Student: The target is a DUF2478 domain-containing protein from unclassified Betaproteobacteria: MEGDIMKRKFQLLPGVVQVSLEHGETPVDIVPVLSDAAKLARAKRRQDLLVVSGLGDPATSQAVSTAIEEIYALGAPPPFRIAFVACMLPQYNVYHFAERYAQRFGIVAKVLVSLRDAKDWLGLREDLRSAVVQR

The starting nanobody, numbered sequentially along its chain, is: DVQLQESGGGSVQAGGSLTLSCTASGLNIRSSSMGWYRQAPGKERELIATIRNPRRAFYKDSVQGRFIITRDNTGDNTKSTVTLQMNRLKPEDTAVYYCNTIDFETEKETWGQGTRVTVSS

Backbone model:
């Protein structure tokens, strides 16, 4: 049962590895999870990460900054983009700090408050077909 | 608040070496990073090297192998000093070098006033 939840962490999208933390797995494990996502992105020639946070404890600035350093150490070429989807204010604040911290390493990060906005920022568009009712 | 004292810098000929030093007081030693940026005339400021501890030091590719960043705490753990040993200096290393600290618990970033380094042919 727990193994099935862990198998759902990563999804490959065009140019993007999506990693989801929605199942309430412990936030202190974000470092190895994001490191593995970046390794997968490198192996599958994706330049972007989409990190979807759940309702669990918020990540800390120590953990997210460590994760960014691990990603940089993998040698991913710039521009490498990370979209963070926050669903709680403490998560938003931590990921907003992560935007500034990632910039030090040539990594472009952005915190967003919806999955749709994050996909739009990464160029993964579905929205215009849904708005076919132009009137 | 974090207070920074920078030292070092000056002029050298190409191929020479310089050491920059920066001491921070009031910094959370266990949850922080220190590092060096530089800004050449007409260029944007760029990260050169950053360090948390000896196993977590990172360098810009252009200085890898020539520059060495180290971080030391005083014996009473009230101050943390970062040192940048710059070897085999080139004219393109000419810039103002800025000490930088980040405290990860407060998310506060502090900058030094800058130290000029000039490398002549």
């Amino acid at each position: 049962m727990e193994g099935d939840i862990m198998k759902r962490k990563f999804q490959l999208l065009p140019g993007v590895v999506q990693v989801s933390l929605e199942h309430g797995e412990t936030p202190v494990d974000i470092v190895p999870v994001l490191s593995d996502a970046a390794k997968l992105a490198r192996a599958k020639r994706r330049q972007d990460l989409l990190v979807v946070s759940g309702l669990g404890d918020p990540a800390t600035s120590q953990a997210v900054s460590t994760a960014i350093e691990e990603i940089y150490a993998l040698g991913a070429p710039p521009p490498f983009r990370i979209a963070f989807v926050a669903c709680m204010l403490p998560q938003y604040n931590v990921y907003h700090f992560a935007e500034r911290y990632a910039q030090r390493f040539g990594i472009v990060a952005k915190v967003l408050v919806s999955l749709r906005d994050a996909k739009d920022w990464l160029g993964l568009r579905e929205d215009l077909r849904s708005a076919v009712v132009q009137r | 608040d974090v207070q920074l004292q920078e030292s070092g810098g000056g002029s050298v000929q190409a191929g020479g070496s310089l050491t920059l030093s920066c001491t921070a007081s009031g910094l959370n030693i266990r949850s922080s990073s220190m590092g060096w940026y530089r800004q050449a005339p007409g260029k944007e400021r760029e990260l050169i090297a950053t360090i948390r501890n000896p196993r977590r030091a990172f360098y810009k590719d252009s200085v890898q192998g020539r520059f060495i960043i180290t971080r030391d705490n005083t014996g009473d753990n009230t101050k943390s000093t970062v040192t940048l040993q710059m070897n085999r200096l080139k004219p393109e290393d000419t810039a103002v070098y800025y000490c930088n600290t980040i405290d990860f618990e407060t998310e506060k970033e502090t900058w030094g006033q800058g130290t000029r380094v000039t490398v002549s042919s």

Tutor: All structures and binding effects here come from computation, with none measured.

Student: What does Ser31His do in the binder's CDR1?

Tutor: It is predicted to be tolerated, with no real change. Serine hydrogen-bonds to the target's Gln62, and histidine does the same, so the larger side chain seems to add little. The starting design remains the current lead.

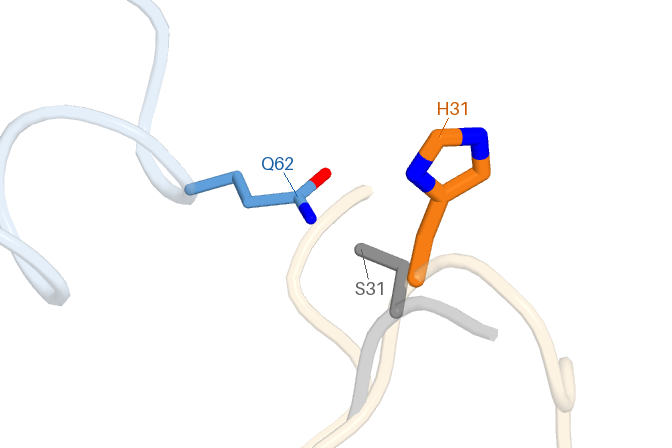
Ser31His beside the target's Gln62, with the old side chain gray, the new one orange and target residues blue. Throughout, dashed lines are the polar contacts of just the one model drawn; the discussion ignores those that don't recur across predictions.

Student: And Ile102Met, in CDR3?

Tutor: This mutant scores about level with the current lead and is not kept. Isoleucine rests against the target's Phe97, Tyr101 and Arg104. Methionine, also nonpolar, loses Tyr101 but holds the others, while the binder's Arg56 gains a hydrogen bond to the backbone of target Thr66.

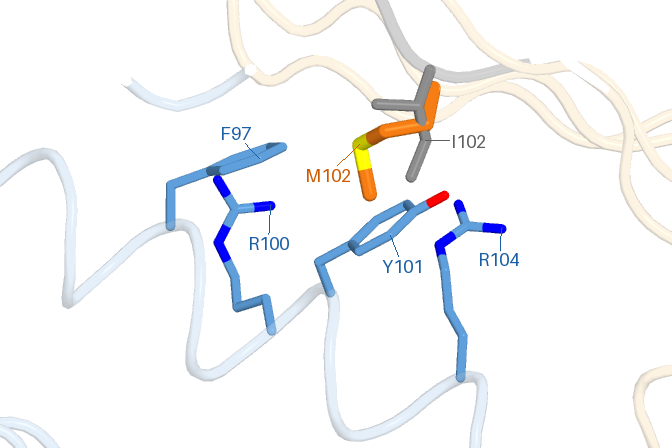
Ile102Met with the target's Phe97, Arg100, Tyr101 and Arg104.

Student: What about Ser33Asp in CDR1 together with Phe104Ile in CDR3?

Tutor: The pair comes out far behind in the prediction. Ser33 only grazes the target's Tyr101, whereas the binder's Phe104 lies against target Gln62, Ser65, Phe97 and Tyr101. The mutant cannot be placed reliably on the target. The added charge, the lost ring or both could be responsible.

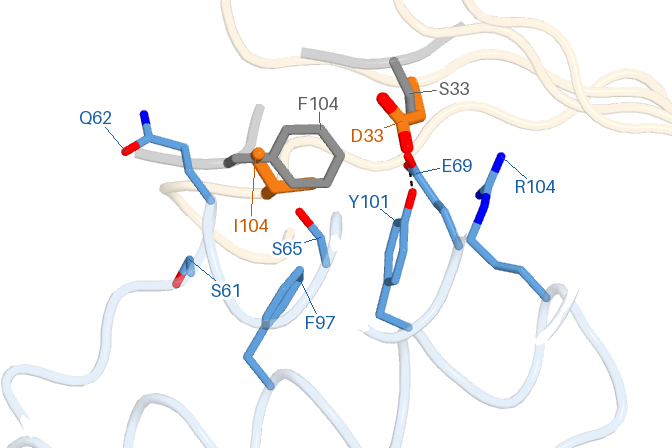
Phe104Ile and Ser33Asp with target residues including Gln62, Ser65, Phe97 and Tyr101.

Student: How does Glu105Val fare in CDR3?

Tutor: It scores below the current lead. Neither glutamate nor valine touches the target consistently here, so the contacts don't explain the loss.

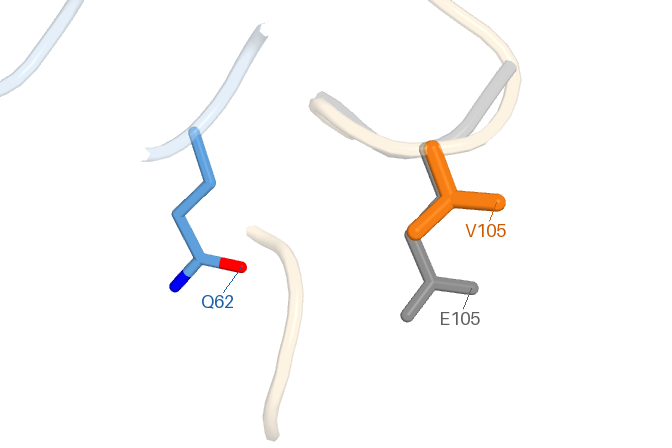
Glu105Val with the target's Gln62.

Student: What happens with Ile102Lys?

Tutor: It is predicted to be severely damaging, and no dependable binding arrangement emerges. Lysine would bring a positive charge to the target's aromatic Phe97 and Tyr101, beside its positive Arg104. Since methionine is tolerated, the charge is a likelier problem than the length.

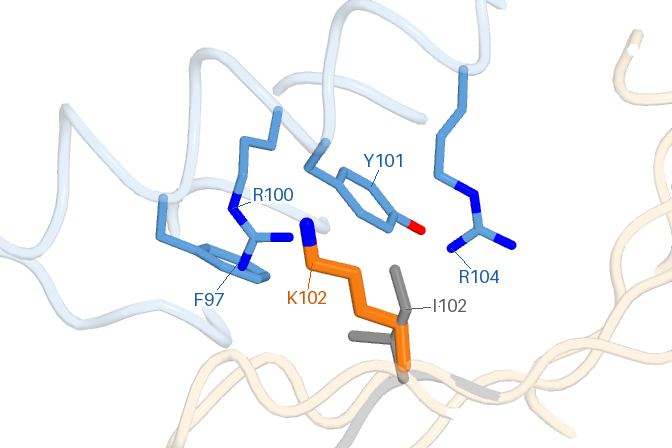
Ile102Lys laid onto the earlier design's pose, with the target's Phe97, Arg100, Tyr101 and Arg104.

Student: And Glu109Asn, further along CDR3?

Tutor: That mutant scores far below the current lead. Glutamate forms a salt bridge with the target's Arg100. With the shorter, neutral asparagine, the binder's placement becomes uncertain, which suggests that the charge pairing matters.

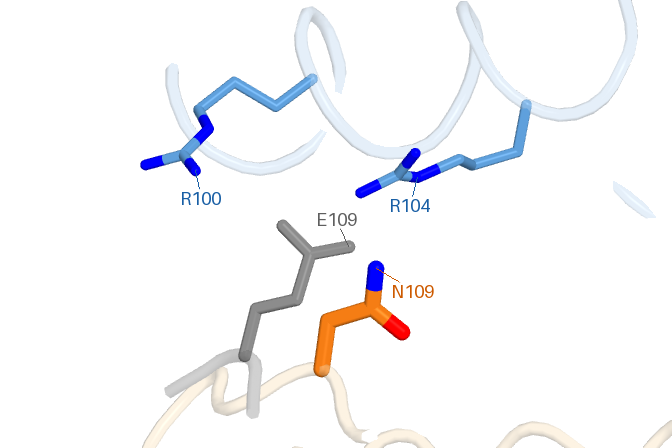
Glu109Asn with the target's Arg100 and Arg104.

Student: In CDR2, what does Arg56Met do?

Tutor: It comes out far behind in the prediction. Arginine makes salt bridges to the target's Glu69 and Glu70. Methionine is long but offers these acids no positive charge, which may be why no convincing complex appears.

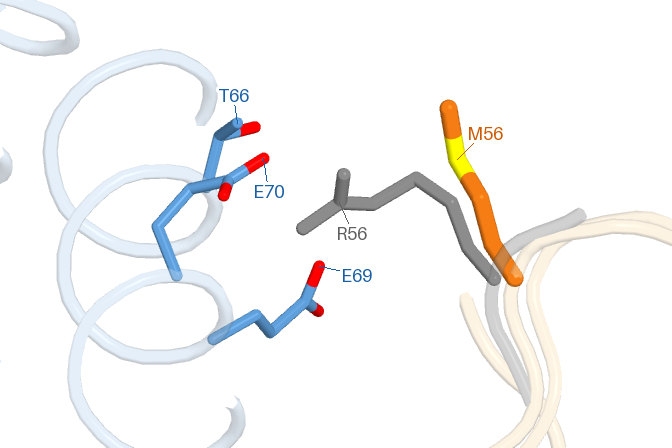
Arg56Met laid onto the earlier design's pose, with the target's Thr66, Glu69 and Glu70.

Student: What if Arg56Lys is combined with Ile102Thr?

Tutor: Together they are predicted to be very damaging, leaving the binding geometry unresolved. Lysine keeps the charge facing the target's Glu69 and Glu70 but lacks arginine's broad hydrogen-bonding head. Threonine offers less nonpolar surface to target Phe97 and Tyr101. Their effects can't be separated here.

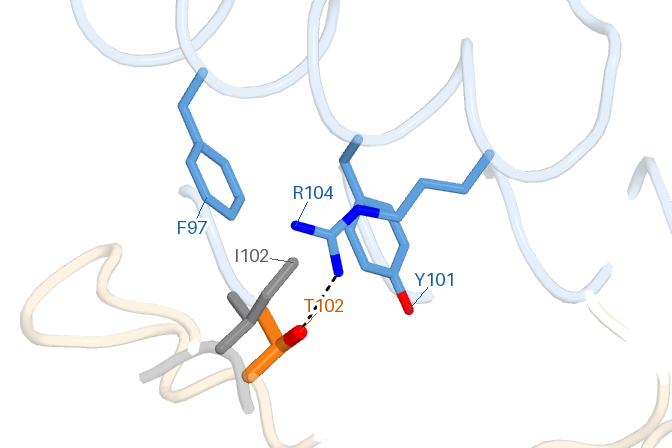
Ile102Thr with the target's Phe97, Tyr101 and Arg104.

Student: How about Ser33Thr alone?

Tutor: It scores far below the current lead, with no trustworthy placement. Serine's faint contact with the target's Tyr101 hardly explains this. Perhaps there is little room for an extra methyl group, which would also fit the earlier mutant containing aspartate.

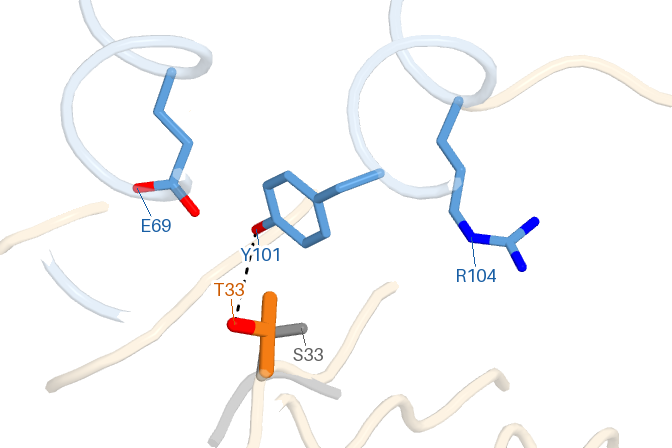
Ser33Thr with the target's Glu69, Tyr101 and Arg104.

Student: What do Phe58Leu and Tyr59Phe do together in CDR2?

Tutor: They come out ahead in the prediction, and this mutant becomes the current lead. Phe58 sits against the target's Glu69 and Ala73; leucine keeps those and adds target Tyr72 and Phe105. Binder position 59 hydrogen-bonds through the backbone to Tyr72 both before and after, so that bond needs no side-chain hydroxyl. Branched leucine may fit this largely nonpolar patch better than a flat ring, but neither replacement is tested alone.

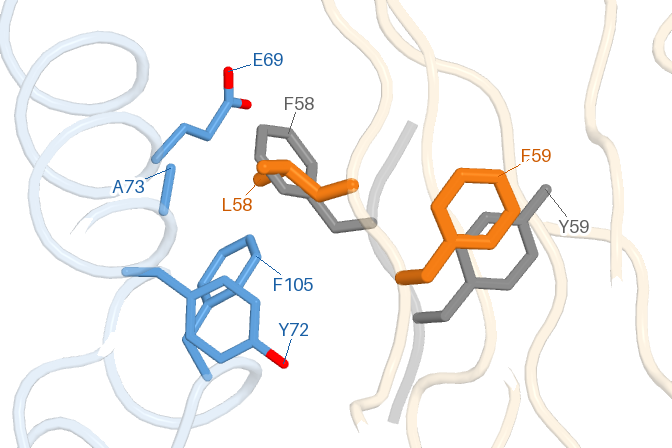
Phe58Leu and Tyr59Phe with the target's Glu69, Tyr72, Ala73 and Phe105.

Student: On that background, what does Arg56Tyr do?

Tutor: It is predicted to be highly damaging. In the current lead, Arg56 pairs with the target's Glu70, and with tyrosine the complex is no longer well defined. A neutral side chain seems a poor substitute even when it can donate a hydrogen bond.

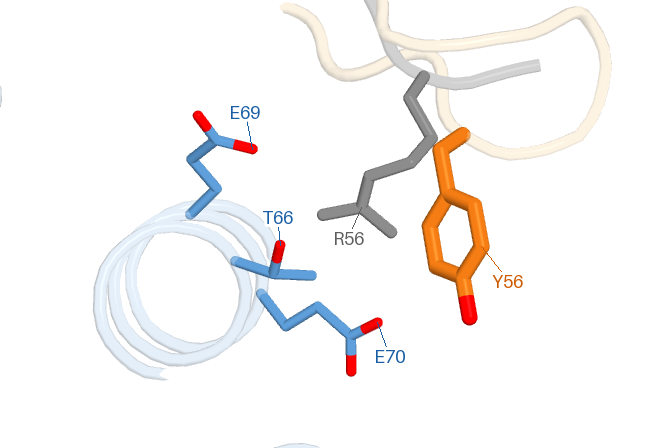
Arg56Tyr with the target's Thr66, Glu69 and Glu70.

Student: And Asn100Glu, in CDR3?

Tutor: It is predicted to be tolerated, scoring about the same, and is not carried forward. Asparagine just brushes the target's Arg104, while glutamate forms a salt bridge with it. The binder's Ser31 also gains a hydrogen bond to target Gln62. New contacts need not bring a net gain, perhaps because polar groups must shed water to make them.

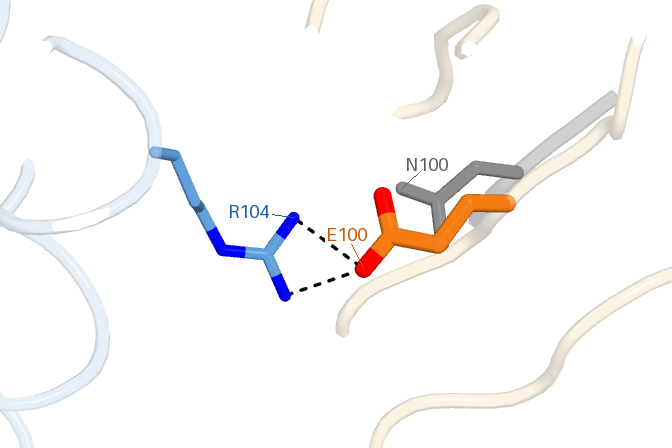
Asn100Glu with the target's Arg104.

Student: What about Phe104Lys with Glu109Lys?

Tutor: This mutant falls far behind in the prediction and has no reliable fit to the target. The binder loses the ring lying against target Gln62, Ser65, Phe97 and Tyr101. It also reverses the charge of Glu109, which in the current lead pairs with target Arg104. Repulsion is plausible, but either replacement could account for the loss.

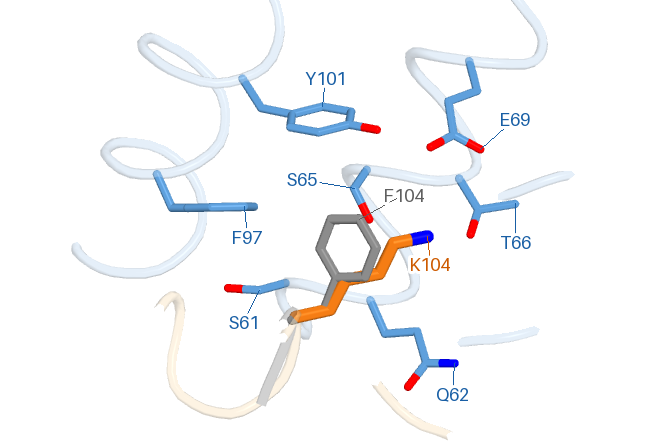
Phe104Lys laid onto the earlier design's pose, with target residues including Gln62, Ser65, Phe97 and Tyr101.

Student: How does Glu107Gly fare in CDR3?

Tutor: It scores far below the current lead. Glutamate hydrogen-bonds to the target's Ser61, leans on Ser61 and Phe97, and forms a salt bridge with Arg100. Glycine retains only faint contact with Phe97 and Arg100. Losing the side chain probably costs both packing and charge pairing, and may loosen the loop.

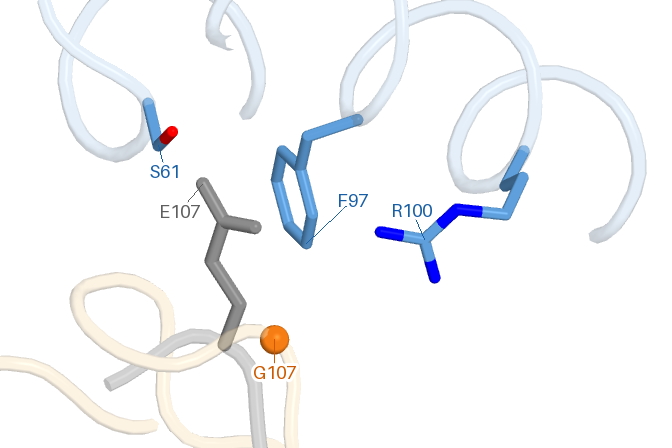
Glu107Gly with the target's Ser61, Phe97 and Arg100.

Student: What does Phe104His do?

Tutor: It is predicted to be strongly advantageous and becomes the current lead. Like phenylalanine, histidine nestles against the target's Gln62, Ser65 and Tyr101. It adds a hydrogen bond to Ser65 and a backbone-to-backbone one with Gln62. It gives up target Phe97, and the binder's Ile102 loses its packing on target Arg104. A polar ring apparently suits this partly polar site, preserving a flat shape that isoleucine and lysine lack while adding hydrogen bonds.

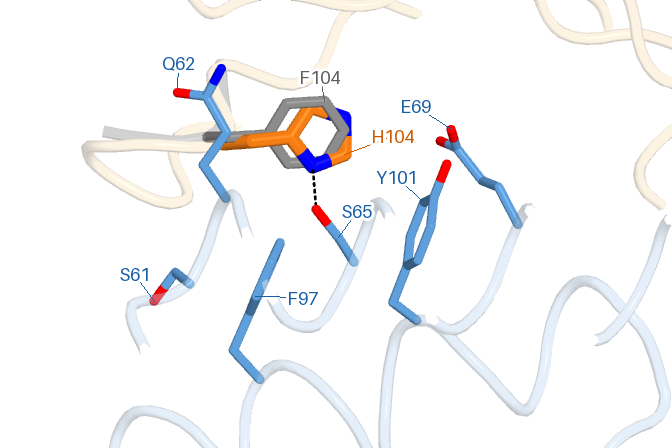
Phe104His with target residues including Gln62, Ser65, Phe97 and Tyr101.

Student: And Glu109Tyr?

Tutor: It comes out far behind the current lead in the prediction, without a credible bound arrangement. Tyrosine cannot reproduce glutamate's salt bridge to the target's Arg104. Together with the asparagine and lysine mutants, this points to a need for negative charge here.

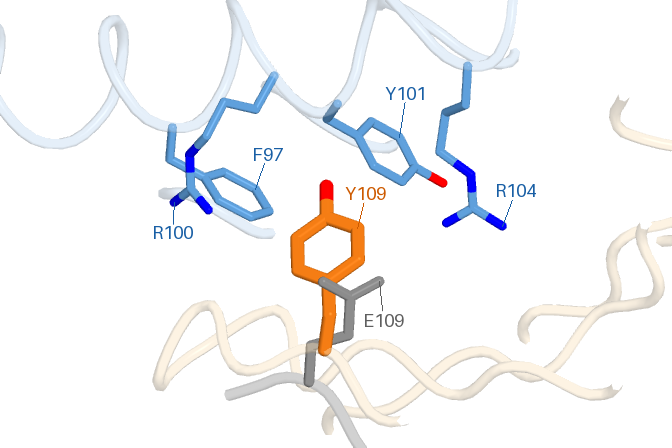
Glu109Tyr with the target's Phe97, Arg100, Tyr101 and Arg104.

Student: Which design is best overall?

Tutor: The one carrying Phe58Leu, Tyr59Phe and Phe104His. It scores far above the starting design, though its predicted interface is only moderately certain. Its sequence is: DVQLQESGGGSVQAGGSLTLSCTASGLNIRSSSMGWYRQAPGKERELIATIRNPRRALFKDSVQGRFIITRDNTGDNTKSTVTLQMNRLKPEDTAVYYCNTIDHETEKETWGQGTRVTVSS

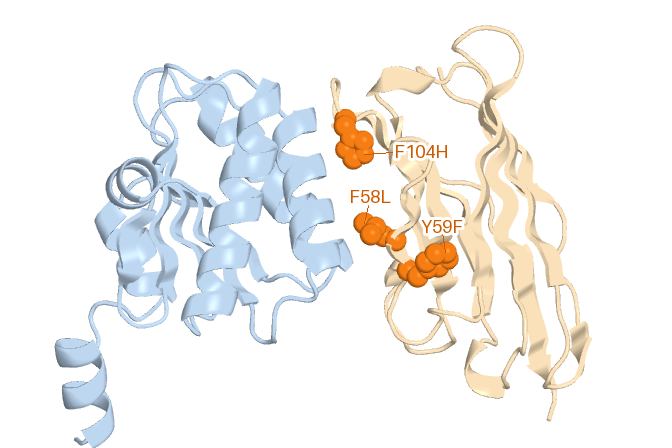
The whole final complex, with the target pale blue, the binder pale orange and side chains differing from the start as orange spheres.

Student: What does this target want from a binder?

Tutor: The predictions favor matching charges and fitted nonpolar side chains across its helices. The binder's Arg52 and Arg56 meet target Glu69 and Glu70, while its Glu107 and Glu109 meet target Arg100 and Arg104.

Binder position 102 suits isoleucine or methionine against target Phe97. Leu58, favored together with Phe59, covers target Tyr72 and Phe105. The binder's Tyr37, Leu47 and Thr50 add packing around target Arg104 and Phe105, although they, like Arg52, are never varied. At binder position 104, the predictions prefer histidine, a ring that both packs and hydrogen-bonds by target Gln62 and Ser65.

On the binder, they argue against neutralizing Arg56 or Glu109, stripping Glu107 of its side chain, putting lysine at 102, enlarging Ser33 or replacing Glu105 with valine.